Designing a nanobody against an MpsC domain protein

The target is the Na+-translocating membrane potential-generating system MpsC domain-containing protein from Cyanobacteriota.

Target sequence: MNSSALPTRGQLERTLSQRVQAFYRTQLGHQPSRVQCYIADGKITIVLEDSITKPEQLLMENGQEQLAEKVRSDLDKALHPQLSTMIQEIVGIKVVDIFSDATFDTGRSGTIVVLEEAPQLRESQPKRSREENAGVSDE

Starting nanobody: QVQLVESGGGLVQPGRSLRLSCAASGYIFDALWLAWYRQAPGKQRELVASIDGDGNGYYADSVKGRFTISRDNGKNTVYLQMNSLKPEDTAVYYCNVINSNYWGQGTQVTVSS

Predicted complex (target, then binder):
Amino acid sequence: MNSSALPTRGQLERTLSQRVQAFYRTQLGHQPSRVQCYIADGKITIVLEDSITKPEQLLMENGQEQLAEKVRSDLDKALHPQLSTMIQEIVGIKVVDIFSDATFDTGRSGTIVVLEEAPQLRESQPKRSREENAGVSDE
Amino acid sequence: QVQLVESGGGLVQPGRSLRLSCAASGYIFDALWLAWYRQAPGKQRELVASIDGDGNGYYADSVKGRFTISRDNGKNTVYLQMNSLKPEDTAVYYCNVINSNYWGQGTQVTVSS
Repeated sequence: MNSSALPTRGQLERTLSQRVQAFYRTQLGHQPSRVQCYIADGKITIVLEDSITKPEQLLMENGQEQLAEKVRSDLDKALHPQLSTMIQEIVGIKVVDIFSDATFDTGRSGTIVVLEEAPQLRESQPKRSREENAGVSDE
Repeated sequence: QVQLVESGGGLVQPGRSLRLSCAASGYIFDALWLAWYRQAPGKQRELVASIDGDGNGYYADSVKGRFTISRDNGKNTVYLQMNSLKPEDTAVYYCNVINSNYWGQGTQVTVSS
């Protein structure tokens, strides 16, 4: 059922992006410069820009690339339970899996969150063409 | 999990007003998309109104212009102001996180002459 009182995909994505940015600032003392969250069916893709912490960068600068990668992997594993809980509370749907990876060359991090089911969202417009859908706010 | 308790229901005459309250306890109240749902006897539960973390309200067509949702983050509370009540607004009203399927007891609203 498509209700005017449901959030649009874009509205829920914006809420997620704001809270994820705050989450990383609080947990790692380093705020990504940009957080983008995308909901597609029962999955959420989270992309962080400028996500590499100063200790990780120092390890990379001193030729300890494998250790920097291990630190990133271990940080992600340590943060996943709390991130999953926050996401479940925001979207109202159970997180059944979560995994992350990062690239040090560009300072990006990616996380995929798998939900038990797709969240109910307001369809942005009744028109079904991609061009028409792209022209309507997905807020 | 977030716990939500509804209150403020009652028996009122058509055309009158009621204000429902929903007290929430939860770590991230100000981030939550919160919603009011209602269920009349023998009917499916329907979404009535929702409010995002910035305080913007969204409404089902059947209540637009008559109902106003609001939140007070300092009190962890969401409100539903229901004006110009009609007999068809008679239902148990529930507060919930959007998309959640966990339901409390709700609060009964009865609009009857």

All structures and binding effects described here are computed predictions, not experimental measurements.

1. Problem: Is leucine 32 to alanine, in the binder's CDR1, a gain, a loss or a wash? Solution: A large predicted gain. The starting nanobody cannot be placed reliably on the target, whereas this mutant docks with Ala32 just grazing the target's Glu89 (numbering is sequential along each chain). Alanine contributes so little contact that the benefit probably comes from removing obstructive bulk. This mutant becomes the current lead.

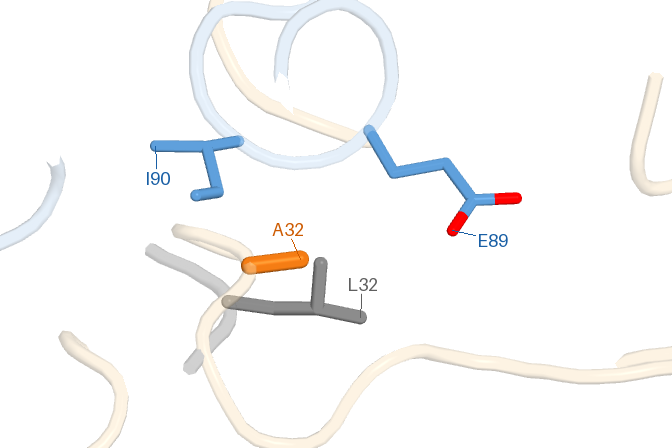
Leucine 32 to alanine, with the old side chain gray, the new one orange, and target residues Glu89 and Ile90 blue. The close-ups each come from a single predicted structure, whose polar contacts are dashed; some don't hold up in repeat predictions, and the text doesn't count them.

2. Problem: How should serine 100 to threonine, in CDR3, rank against the current lead? Solution: Far below it in predicted binding. Ser100 lightly brushes the target's Gly92, and with threonine the complex loses any well-defined arrangement. That faint contact does not explain the drop, though branching next to the backbone may disturb the loop.

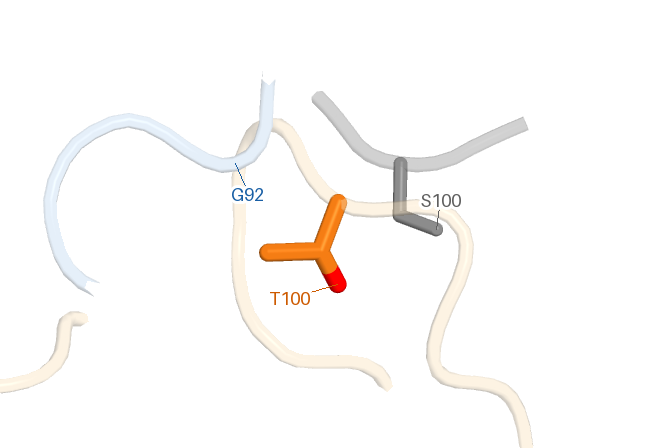
Serine 100 to threonine, beside target Gly92.

3. Problem: After aspartate 30 to serine, in CDR1, how well does the nanobody bind? Solution: About as well as before, by prediction. A salt bridge to the target's Arg19 becomes a hydrogen bond to the same residue, apparently an adequate replacement. The current lead keeps Asp30.

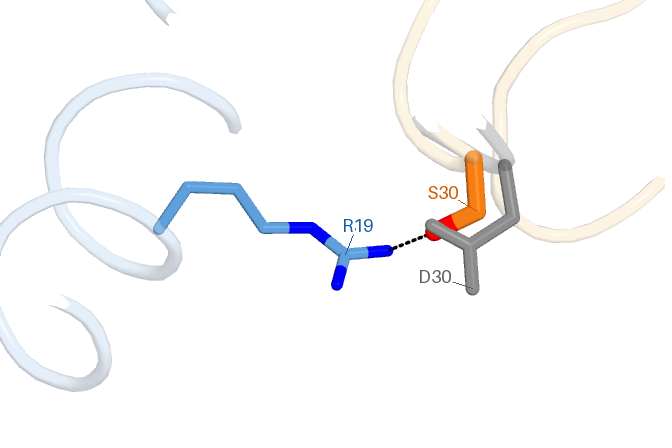
Aspartate 30 to serine, beside target Arg19.

4. Problem: Does tyrosine 58 to lysine, in CDR2, improve binding? Solution: No, predicted binding is worse. Both side chains rest against the target's Ala5, but lysine gives up the hydrogen bond to target Gln11 and puts a positive charge near target Arg122. Either could hurt. The binder's Phe29 also loses contact with target Met86.

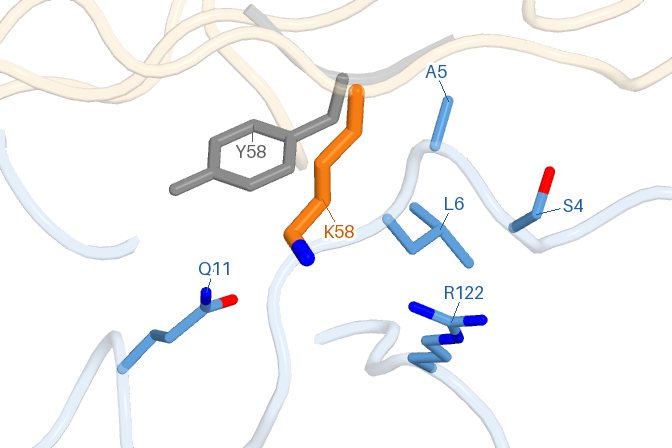
Tyrosine 58 to lysine, with target Ser4, Ala5, Leu6, Gln11 and Arg122.

5. Problem: Quick check on phenylalanine 29 to aspartate, in CDR1: gain, loss or wash? Solution: A predicted gain. Phe29 lies against the target's Met86 and Glu89, while Asp29 contacts Glu89 and forms a salt bridge with target Arg19, a pairing the binder's Asp30 loses. Binder Ala31 also gains contact with target Ile90, and Trp33 a hydrogen bond to target Thr15. Together these seem to outweigh the repulsion from Glu89. This mutant is now the current lead.

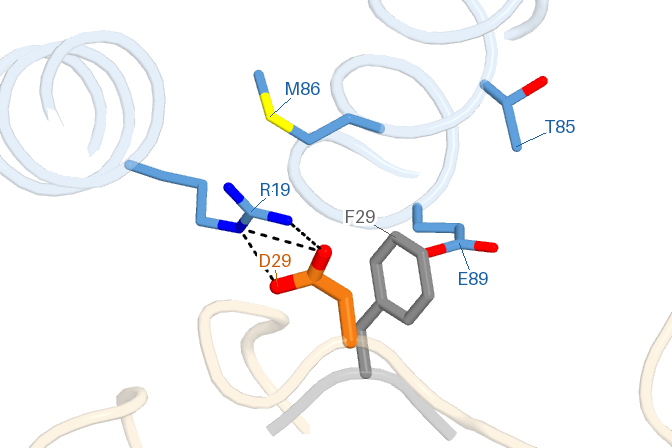
Phenylalanine 29 to aspartate, with target Arg19, Thr85, Met86 and Glu89.

6. Problem: Where does tyrosine 59 to asparagine, in CDR2, rank against the current lead? Solution: Below it in modelled binding. Tyr59 makes a backbone hydrogen bond to the target's Ser4, whereas Asn59 only skims Ser4 and Ala5. The ring may hold the backbone in position for that bond. A new contact between binder Ser50 and target Ala5 does not compensate.

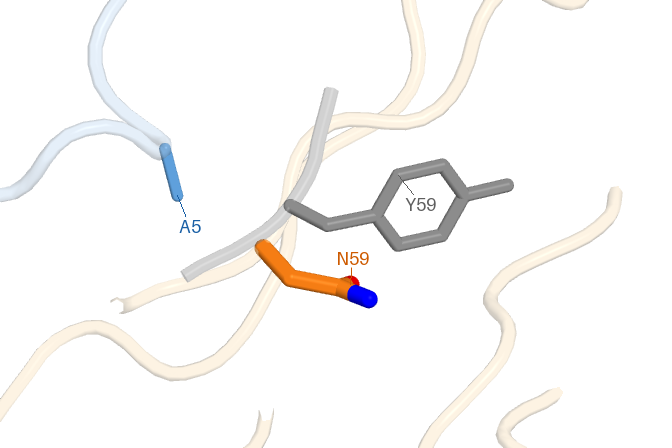
Tyrosine 59 to asparagine, near target Ala5.

7. Problem: How well does the nanobody bind after asparagine 99 to valine, in CDR3? Solution: Far less well, the model predicts. Asn99 nestles against the target's Ile93, Pro119 and Gln120 and hydrogen bonds to the Gln120 backbone. Valine's side chain cannot make that bond, which may be why the mutant finds no convincing binding mode.

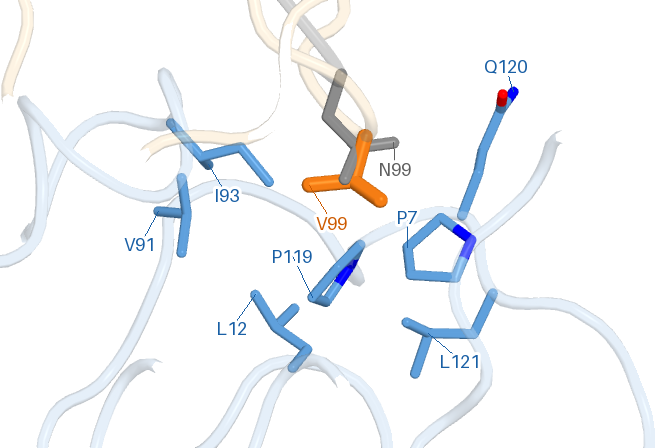
Asparagine 99 to valine, among target residues including Val91, Ile93, Pro119 and Gln120.

8. Problem: Does serine 100 to histidine, in CDR3, improve binding? Solution: No, it is predicted to be roughly neutral. Histidine meets the target's Gly92 more fully than serine does, but binder Asn99 loses contact with target Ile93, and the effects may cancel. Since a larger residue fits, threonine's trouble is more likely shape than size. Ser100 stays.

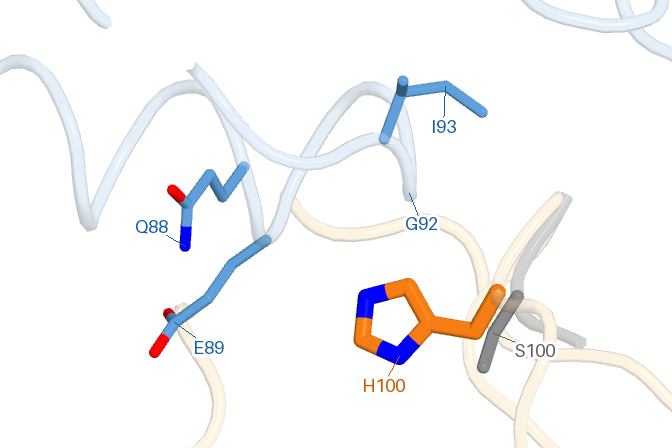
Serine 100 to histidine, with target Gln88, Glu89, Gly92 and Ile93.

9. Problem: Isoleucine 98 to leucine, in CDR3: gain, loss or wash? Solution: A predicted wash. Both residues sit against the target's Pro7, suggesting that this hydrophobic contact tolerates either branching pattern. The current lead retains Ile98.

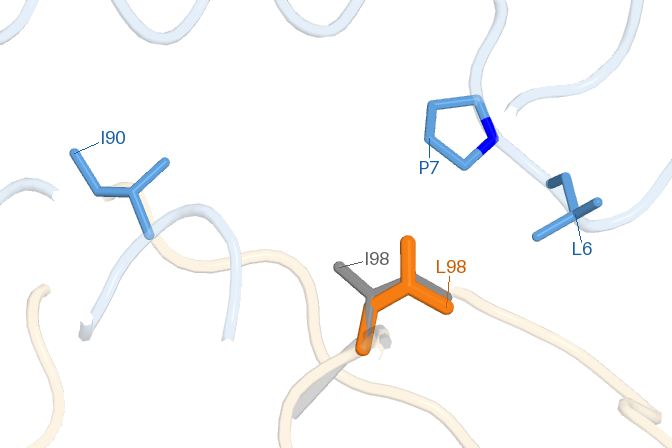
Isoleucine 98 to leucine, with target Leu6, Pro7 and Ile90.

10. Problem: How does tyrosine 58 to histidine, in CDR2, compare with the current lead? Solution: Its predicted binding ranks far lower. Histidine keeps the contact with target Ala5 but neither rests against nor hydrogen bonds to target Gln11, perhaps for lack of reach. Binder Asp29 and Leu47 also lose their packing against target Glu89 and Ser3, respectively. With lysine forfeiting the same hydrogen bond, tyrosine's hydroxyl looks valuable.

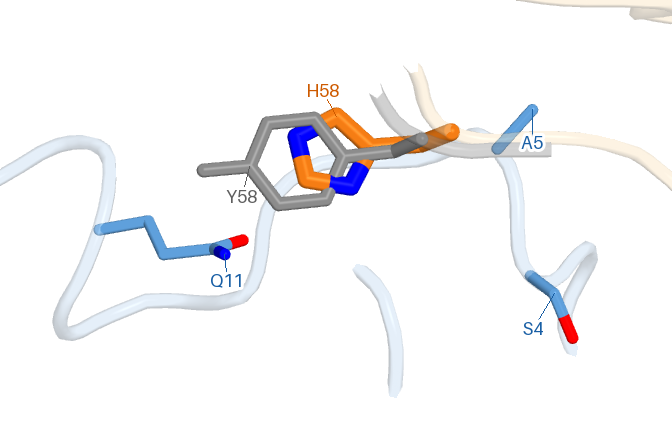
Tyrosine 58 to histidine, with target Ser4, Ala5 and Gln11.

11. Problem: After tryptophan 33 to asparagine, in CDR1, how well does the nanobody bind? Solution: It is expected to bind far less well. Trp33 spreads across the target's Pro7, Gln11 and Thr15 and hydrogen bonds to Thr15. The mutant has no dependable docked position, plausibly because a small amide cannot cover that surface.

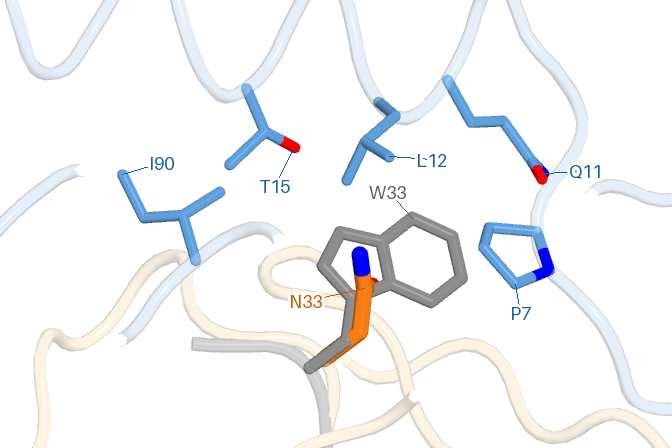
Tryptophan 33 to asparagine, with target Pro7, Gln11, Leu12, Thr15 and Ile90.

12. Problem: Does tryptophan 33 to leucine improve binding? Solution: No, predicted binding is far worse. In place of tryptophan's contacts with target Pro7, Gln11 and Thr15, there is again no clearly defined complex. Hydrophobic character alone seems insufficient, as leucine lacks both the broad, flat ring and its hydrogen bond donor.

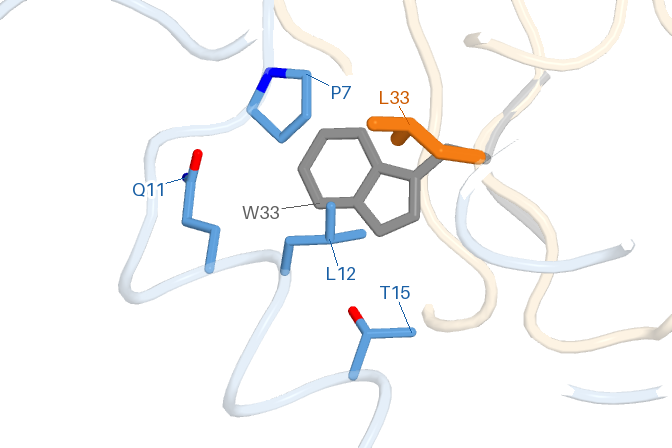
Tryptophan 33 to leucine, overlaid on the earlier design's pose, with target Pro7, Gln11, Leu12 and Thr15.

13. Problem: Is tyrosine 59 to serine, in CDR2, a gain, a loss or a wash? Solution: A predicted loss. Like asparagine, serine trades the backbone hydrogen bond to target Ser4 for glancing contact with Ser4 and Ala5, although binder Tyr27 now reaches target Glu89. This supports the idea that Tyr59 steadies the local backbone.

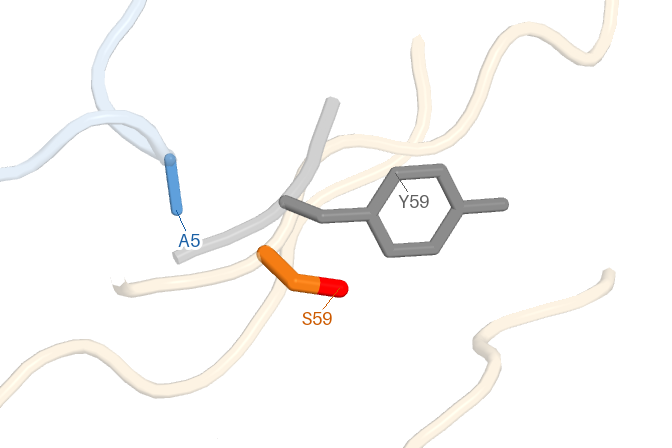
Tyrosine 59 to serine, near target Ala5.

14. Problem: How should alanine 31 to aspartate, in CDR1, rank against the current lead? Solution: Above it in predicted binding. Ala31 touches the target's Arg19 and Ile90; Asp31 keeps Ile90, adds Thr15 and forms a salt bridge with Arg19, the likeliest source of the gain. Binder Tyr27 and Ser50 pick up target Glu89 and Ala5, respectively. In exchange, Trp33 loses its hydrogen bond to target Thr15, and Asp29 and Tyr58 fit less snugly against target Arg19 and Gln11. This mutant becomes the current lead.

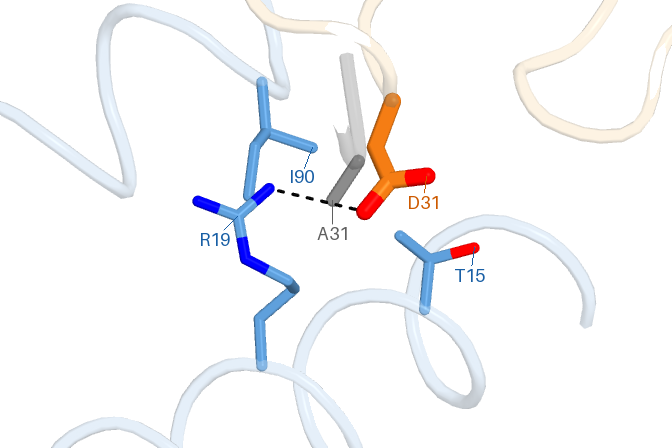
Alanine 31 to aspartate, with target Thr15, Arg19 and Ile90.

15. Problem: How well does the nanobody bind after tryptophan 33 to isoleucine? Solution: Far less well, by prediction. Tryptophan spans the target's Pro7 and Gln11, while isoleucine reaches only Pro7. Binder Tyr27 loses target Glu89, and Asp31 loses target Thr15 and Ile90, suggesting that the large ring helps seat CDR1. Renewed packing of Tyr58 against target Gln11 and a hydrogen bond from binder Asn101 to target Glu117 do not make up the difference.

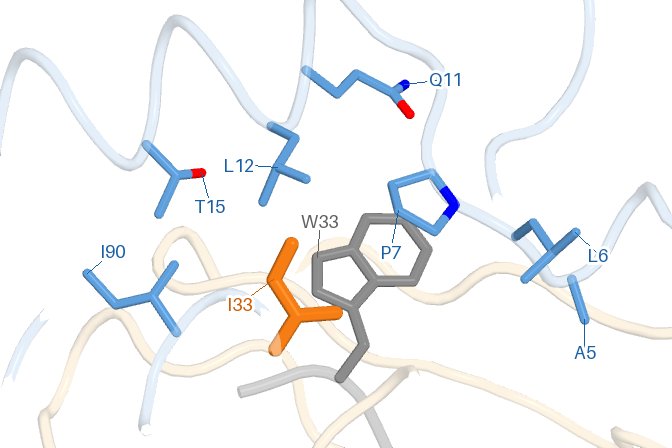
Tryptophan 33 to isoleucine, among target residues including Pro7, Gln11, Thr15 and Ile90.

16. Problem: Does alanine 32 to tyrosine, in CDR1, improve binding? Solution: No, modelled binding is far worse. Ala32 sits at the edge of contact with the target's Glu89 and Ile90. Tyrosine, like the original leucine, leaves the nanobody without a credible placement, probably because there is too little room.

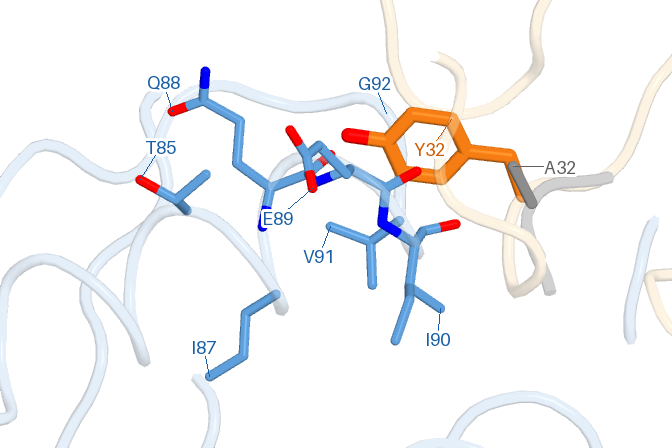
Alanine 32 to tyrosine, overlaid on the earlier design's pose, with target residues including Gln88, Glu89, Ile90 and Val91.

The best design is mutant 14, which carries leucine 32 to alanine, phenylalanine 29 to aspartate and alanine 31 to aspartate. Its interface is modelled with confidence, and it is predicted to bind far better than the starting nanobody.

Final sequence: QVQLVESGGGLVQPGRSLRLSCAASGYIDDDAWLAWYRQAPGKQRELVASIDGDGNGYYADSVKGRFTISRDNGKNTVYLQMNSLKPEDTAVYYCNVINSNYWGQGTQVTVSS

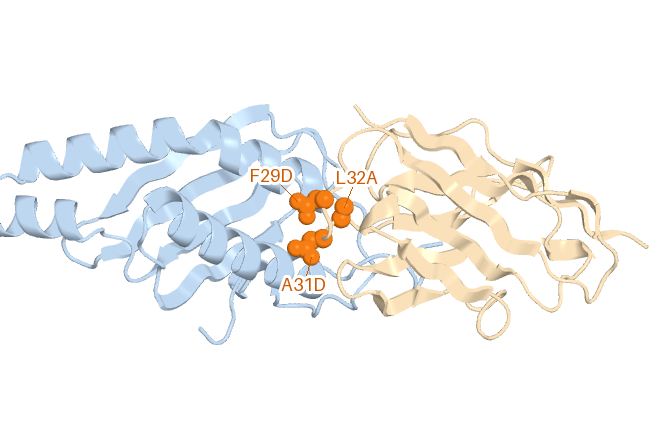
The whole final complex, with the target pale blue, the binder pale orange and side chains that differ from the start as orange spheres.

Against this target, the predictions favor aspartates at binder positions 29 and 31, both pairing with Arg19 on a target helix. They also favor a small residue at 32, beside target Glu89 and Ile90, and tryptophan at 33 to cover target Pro7 and Gln11.

Beyond CDR1, they favor tyrosines at 58 and 59, hydrogen bonding to target Gln11 and, through the backbone, Ser4. Position 98 accepts isoleucine or leucine against target Pro7, while 99 prefers asparagine, which in the final design hydrogen bonds to the target backbone at Val91 and Gln120. Serine is tolerated at 30 and histidine at 100.

The predictions argue against bulk at 32, smaller replacements for Trp33, Tyr58 or Tyr59, valine at 99 and threonine at 100.